The surface covered by this nanobody on UPF0102 protein VCB98_03360 spans the face of a helix, the strands beside it and nearby loops rich in charged residues. All structures here were predicted, and each effect on binding reflects a model's judgment of the interface, not a measurement.

Target sequence: MSRERGKAAETFAEQWLAQKGLQPLERNLHLAGAELDLVMLDGDTVVFVEVRHRQQDDYGDGIETVSRRKRRLMARAAECFMATRGPDRDGRFDLIAIDGSLESPRIDWLPDAFDLDDI

Starting nanobody: QVQLQESGGGLVQAGGSLRLSCAASGSTSSIIIMGWYRQAPGKEREFVAGIYGGYITLYADSVKGRFTISRDNDTVYLQMNSLKPEDTAVYYCAAYAARRSLRGPRYAYWGQGTQVTVSS

A model of the two together, with the target as the first chain:
Amino acid sequence: MSRERGKAAETFAEQWLAQKGLQPLERNLHLAGAELDLVMLDGDTVVFVEVRHRQQDDYGDGIETVSRRKRRLMARAAECFMATRGPDRDGRFDLIAIDGSLESPRIDWLPDAFDLDDI
Amino acid sequence: QVQLQESGGGLVQAGGSLRLSCAASGSTSSIIIMGWYRQAPGKEREFVAGIYGGYITLYADSVKGRFTISRDNDTVYLQMNSLKPEDTAVYYCAAYAARRSLRGPRYAYWGQGTQVTVSS
Repeated sequence: MSRERGKAAETFAEQWLAQKGLQPLERNLHLAGAELDLVMLDGDTVVFVEVRHRQQDDYGDGIETVSRRKRRLMARAAECFMATRGPDRDGRFDLIAIDGSLESPRIDWLPDAFDLDDI
Repeated sequence: QVQLQESGGGLVQAGGSLRLSCAASGSTSSIIIMGWYRQAPGKEREFVAGIYGGYITLYADSVKGRFTISRDNDTVYLQMNSLKPEDTAVYYCAAYAARRSLRGPRYAYWGQGTQVTVSS
């Protein structure tokens, strides 16, 4: 998947989540040797969003497939980011799966897709 | 169950250096991040520097290039060089325990703080 298509999908997901009331904080945050696609704010909760985009349907390409290695990398980056914001905020991991073209997409949003105890 | 003891604060002239230490004791095996925050009079406590594991370091933009965090076992150090009057604050050591969830109770431990005063 090209970098330009990945950026378009992340922009779409950020805007889509903003329409749901989330506020953007960061994009493509590189922290602690990992990259977080989007960091958003839902009230006082920091939301770490993984964005997946496919233009063709595939059974192994659904919202339930975030590898353990990827989850560990995301968790490390998230813990480091949370430390820079102080101890008082809640956090969560969300997954956005976008299938098809960005002009006519199918969107699956999985809030709380996983947590730290899944790693 | 974790106690943090800071040391190394004091009075220093602008341009000078100080080295802060923070020793953790008690049930320390669960600590994944140690670091430093500071609070100047009339301001909110702000992040200064942190260390994840043995070597992954984090810095606030205001201190990058001047401060260095390091860790040896359960002791964390903050080397502060090229100090400025705006670095004057109470510096707090913090430790974050491993947790099962980013939601719910926080397992952050705090020291009592050490005063750093930078005169011009």

Numbering runs sequentially along each chain, with no antibody scheme. Each variant was built on and compared with the parent, the best design up to that point.

The first variant was L58→I/L102→E. In CDR2, L58 lay against the target's L31 and C80. In CDR3, L102 nestled among target residues F48, E79, G91, F93 and L116, with backbone hydrogen bonds to G91 and D115. The variant was less likely to bind, by the model, and had no reliable placement. A carboxylate probably suits this largely nonpolar pocket poorly, although I58 may also have contributed.

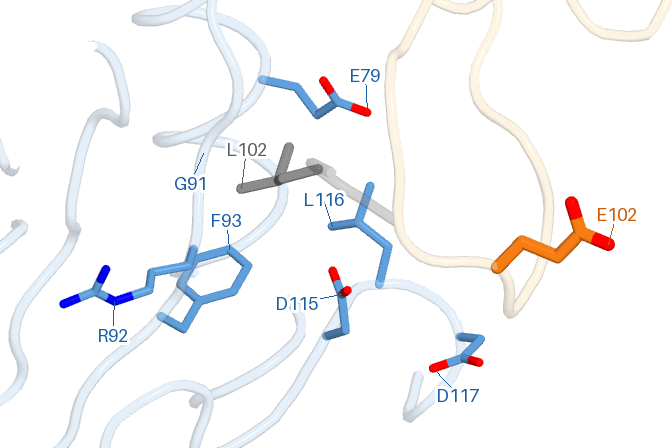
L102→E laid onto the parent's pose near target E79, F93 and L116, with the old side chain gray, the new one orange and target residues blue. Here and below, any dashes link polar atoms that lie close in one sampled model; the text goes by what most predictions agree on, which may be fewer bonds.

R103→F/R106→K changed two CDR3 arginines. R103 formed a salt bridge with target D112 while lying against the like-charged R92, and R106 hydrogen-bonded to the target backbone at P87 and R89. The pair was predicted to be very harmful, and the model found no convincing pose. Phenylalanine cannot form a salt bridge and lysine offers fewer hydrogen-bond donors, so either could be responsible.

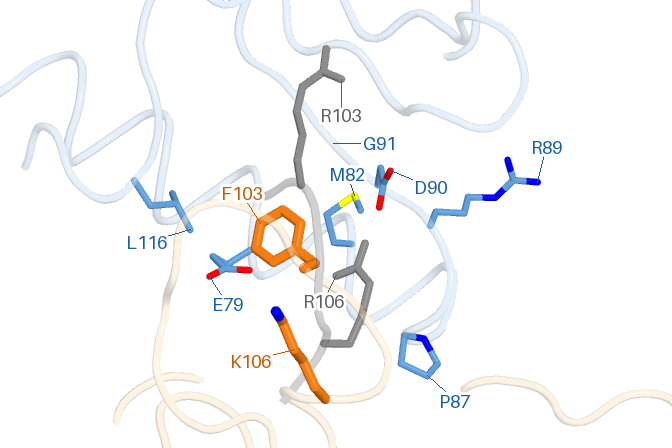
R103→F/R106→K laid onto the parent's pose near target P87, R89 and D90.

S101→A removed the CDR3 hydroxyl that hydrogen-bonded to target D115. This small edit was computed to be highly unfavorable, leaving the binding pose uncertain. The hydrogen bond may help hold the loop in position for neighboring L102.

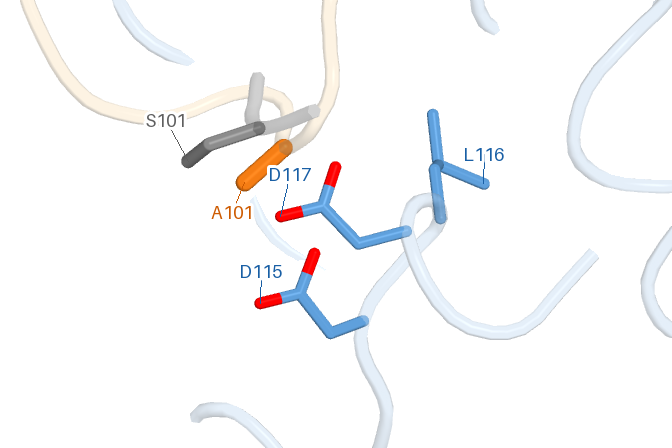
S101→A beside target D115, L116 and D117.

L58→M/S101→N altered both the leucine against target L31 and C80 and the serine bonded to D115. It underperformed in silico. M58 touched C80 and T84, while N101 only grazed D115 and L116. The binder also lost L102's backbone bond to D115 and R99's salt bridge with target E79, among other shifts. Asparagine may be too long to stand in for serine, though its effect was not separated from methionine's.

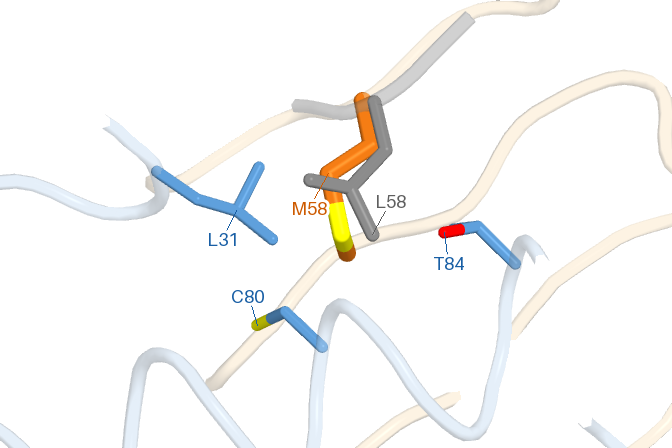
L58→M with target L31, C80 and T84.

Next came Y52→L/R100→K. Y52 of CDR2 rested on the target helix at R76 and C80, and R100 of CDR3 held target D117 through a salt bridge and a backbone hydrogen bond. The model made this variant much less likely to bind and could not settle its position. With the positive charge retained, the loss may reflect arginine's particular geometry, the missing aromatic ring, or both.

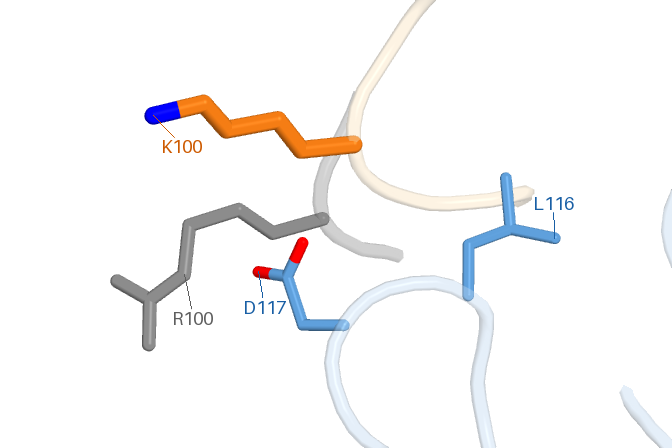
R100→K near target L116 and D117.

I33→G/Y52→D replaced the CDR1 isoleucine touching target E79 and A83, along with the tyrosine over R76 and C80. The computed effect was strongly unfavorable, with no dependable pose. Both edits removed bulk from against the helix, which an aspartate's possible attraction to R76 presumably could not repay.

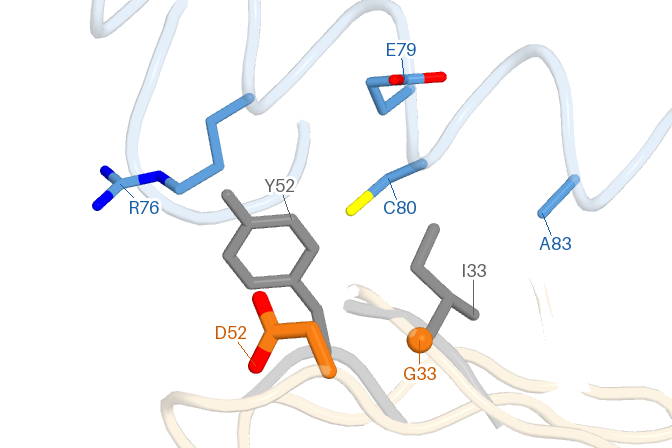
I33→G/Y52→D laid onto the parent's pose near target R76, E79, C80 and A83.

In R99→I/L102→T, the edited residues were the arginine paired with target E79 and the leucine in the pocket by F48 and F93. The combination was predicted to be harmful, and its placement was unclear. Isoleucine has no charge to offer E79, and threonine is shorter and more polar than leucine; either could explain the decline.

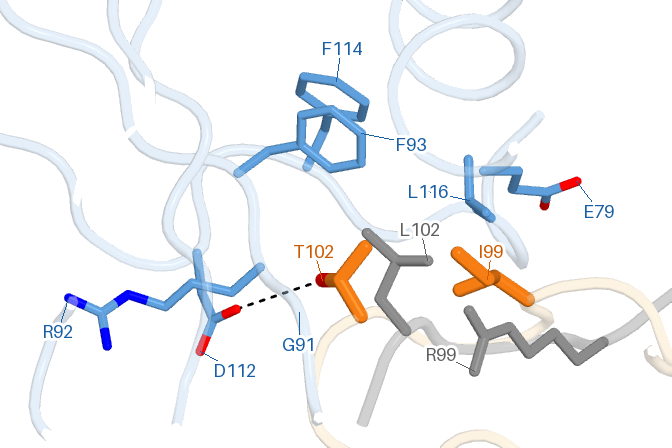
R99→I/L102→T near target E79, F93 and L116.

L102→F/A108→L enlarged the pocket leucine and a CDR3 alanine that only brushed target P87. This variant underperformed the parent in silico. F102 stayed in the pocket and additionally reached A78 and M82, and L108 met P87. However, the backbone bond from position 102 to G91 disappeared, as did the R99 salt bridge with E79. The added bulk may have nudged the loop out of its polar pairings.

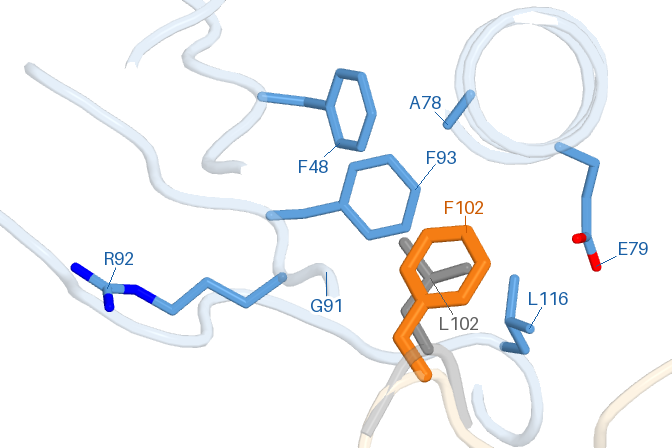
L102→F among target F48, A78, F93 and L116.

R103→L changed only the arginine that lay along target R92 and paired with D112. By the model, binding became far less likely, and no clear pose emerged. Any relief from repulsion by R92 seems to have mattered less than the lost salt bridge, a reading that also fits the earlier variant containing F103.

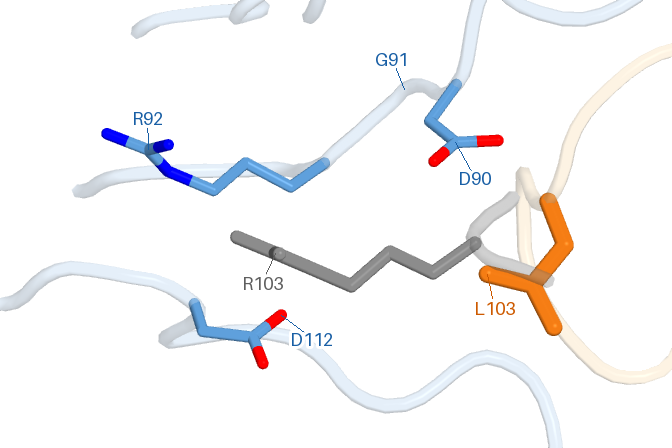
R103→L near target R92 and D112.

I32→L/Y96→F involved a CDR1 residue in marginal contact with target E79 and a CDR3 tyrosine against A83 and P87. The pair was predicted to be helpful and became the parent. L32 now sat against E79, while F96 kept P87 but not A83. The binder's R106 traded its bonds to the P87 and R89 backbone for a salt bridge with E79. Closer engagement of that glutamate may explain the gain, though neither edit was tried alone.

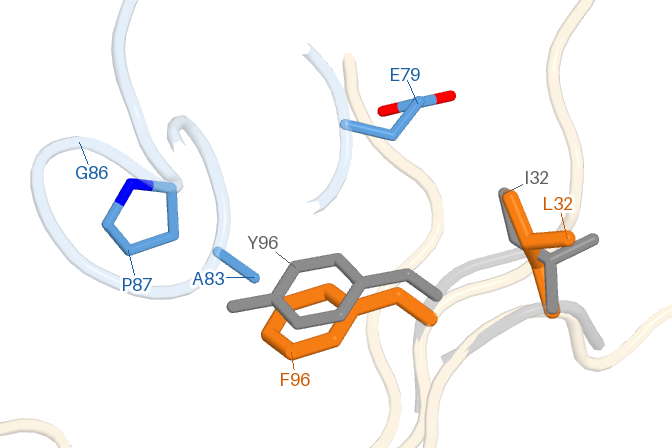
I32→L/Y96→F with target E79, A83 and P87.

P105→R replaced a CDR3 proline that had no persistent contact with the target. It was predicted to be harmless but no improvement, so the parent stayed. The arginine found no lasting partner either, suggesting that extra charge does little without one.

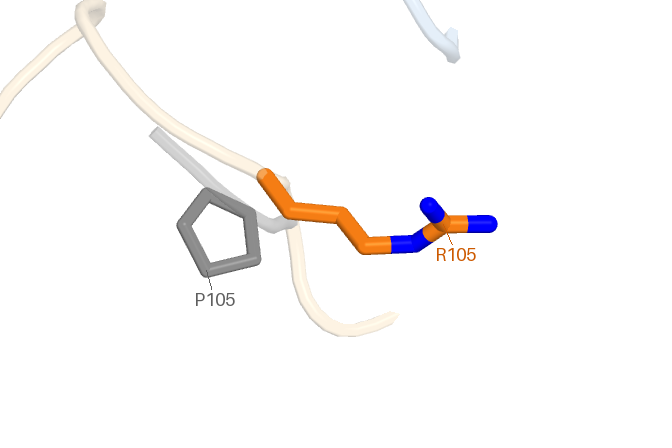
P105→R, with no target residue close enough to draw.

L102→V shortened the side chain reaching toward target F48, F93 and L116. It underperformed badly in silico. V102 kept no stable contact, losing the pocket and both backbone bonds, and minor gains elsewhere did not compensate. Valine is nonpolar too, so leucine's length and shape appear to matter, consistent with the earlier substitutions here.

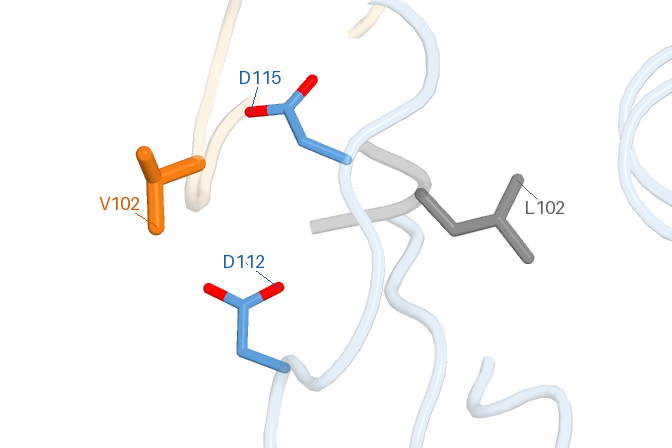
L102→V near target D112 and D115, with the old binder laid onto the new pose.

T57→P/A108→I edited a CDR2 and a CDR3 position, neither in regular contact with the target in this parent. The result was computed to be favorable, and both edits were carried forward. P57 remained off the interface, I108 lightly touched target P87, and the binder's F96 regained A83. Proline might stiffen CDR2, or isoleucine might support F96, but the two effects were not separated.

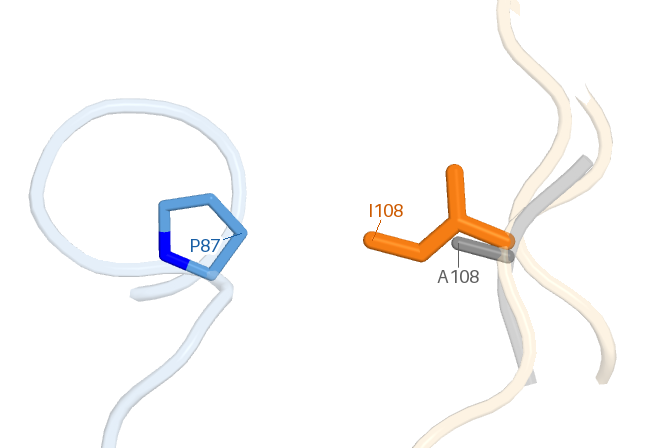
A108→I beside target P87.

Y107→T exchanged another CDR3 residue that made no sustained target contact. The variant outperformed the parent in silico and replaced it. T107 did not engage the target either, so the contacts do not explain the gain.

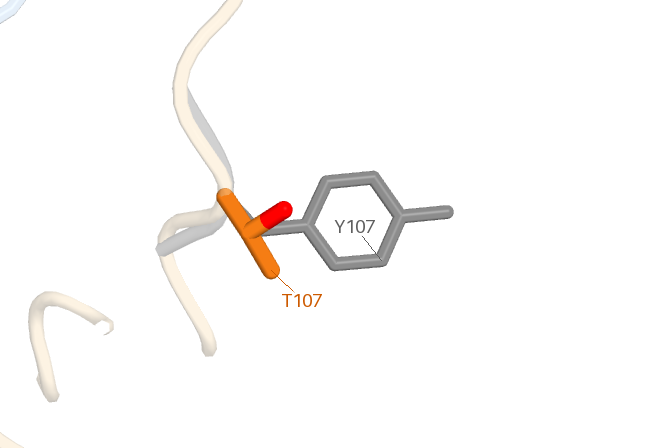
Y107→T, with no target residue within drawing range.

S101→W put a large ring in place of the serine hydrogen-bonded to target D115. It was predicted to be severely harmful. W101 leaned on D115 without that bond, and L102 lost its own backbone bond to D115, despite new bonds from R100 and R106. Together with alanine and asparagine, this suggests the site needs a small hydrogen-bond donor.

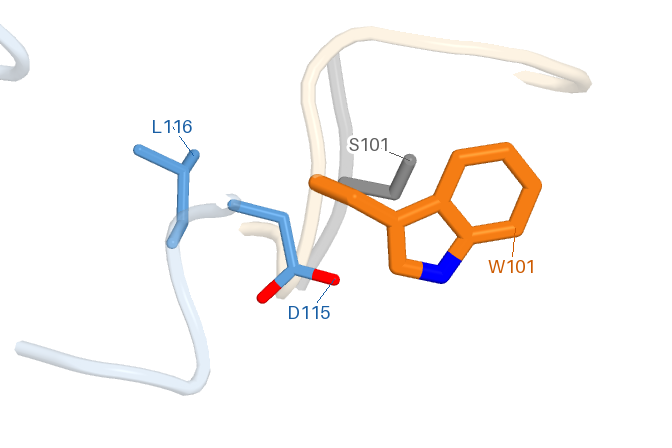
S101→W beside target D115 and L116.

I56→L rearranged the branching of a CDR2 side chain touching target A32 and R76. The computed effect was neutral, and the edit was not kept. L56 retained A32 but lost R76, which instead hydrogen-bonded to the binder's Y55, perhaps an even trade.

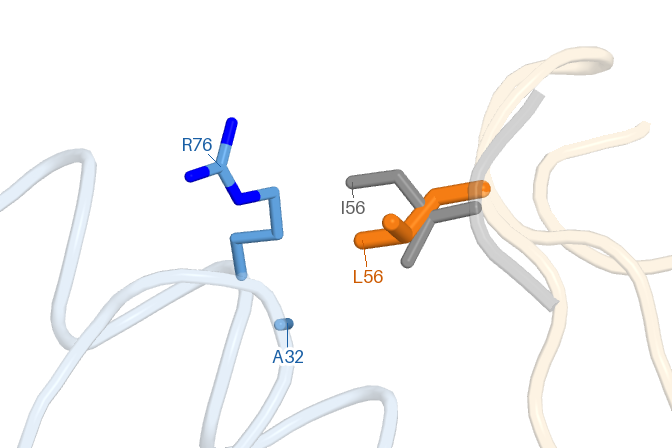
I56→L with target A32 and R76.

The best design overall carried I32→L/T57→P/Y96→F/Y107→T/A108→I. By the model, it was far more likely to bind than the starting nanobody, and its interface was confidently predicted.

Final nanobody: QVQLQESGGGLVQAGGSLRLSCAASGSTSSILIMGWYRQAPGKEREFVAGIYGGYIPLYADSVKGRFTISRDNDTVYLQMNSLKPEDTAVYYCAAFAARRSLRGPRTIYWGQGTQVTVSS

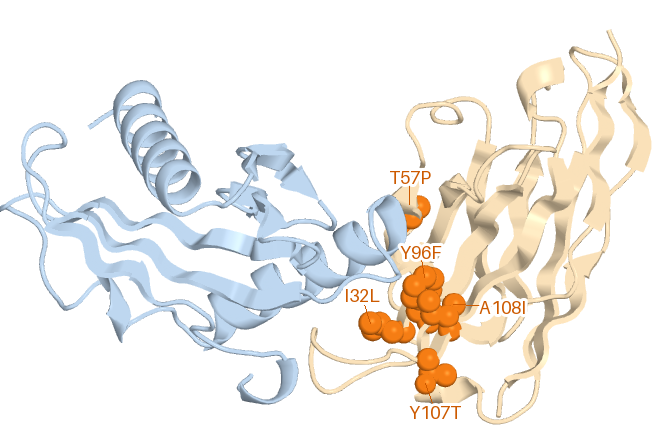
The final complex, with the target pale blue, the binder pale orange and side chains that differ from the start as orange spheres.

For this target, the predictions favor an intact CDR3 stretch from R99 to R103. The clearest preferences are serine at 101 for target D115, leucine at 102 for the pocket lined by F48, M82, F93 and L116, and arginine at 103 for D112. Binder R99 and R106 paired with target E79, and R100 with D117, although these arginines were only edited alongside other residues.

Along the target helix and adjoining loop, the favored design offered aromatic or aliphatic side chains: Y52 over R76 and C80, L58 on C80, L32 against E79, and F96 on A83 and P87. Framework residues helped cover the helix, with Y37 bonded to the A83 backbone and F47 against T84.

The predictions argue against removing or enlarging the side chain that hydrogen-bonds to D115, shortening or charging the pocket leucine, or replacing salt-bridging arginines with nonpolar residues. The computed gains came from edits around this core, at positions such as 32, 57, 96, 107 and 108, that left the core itself in place.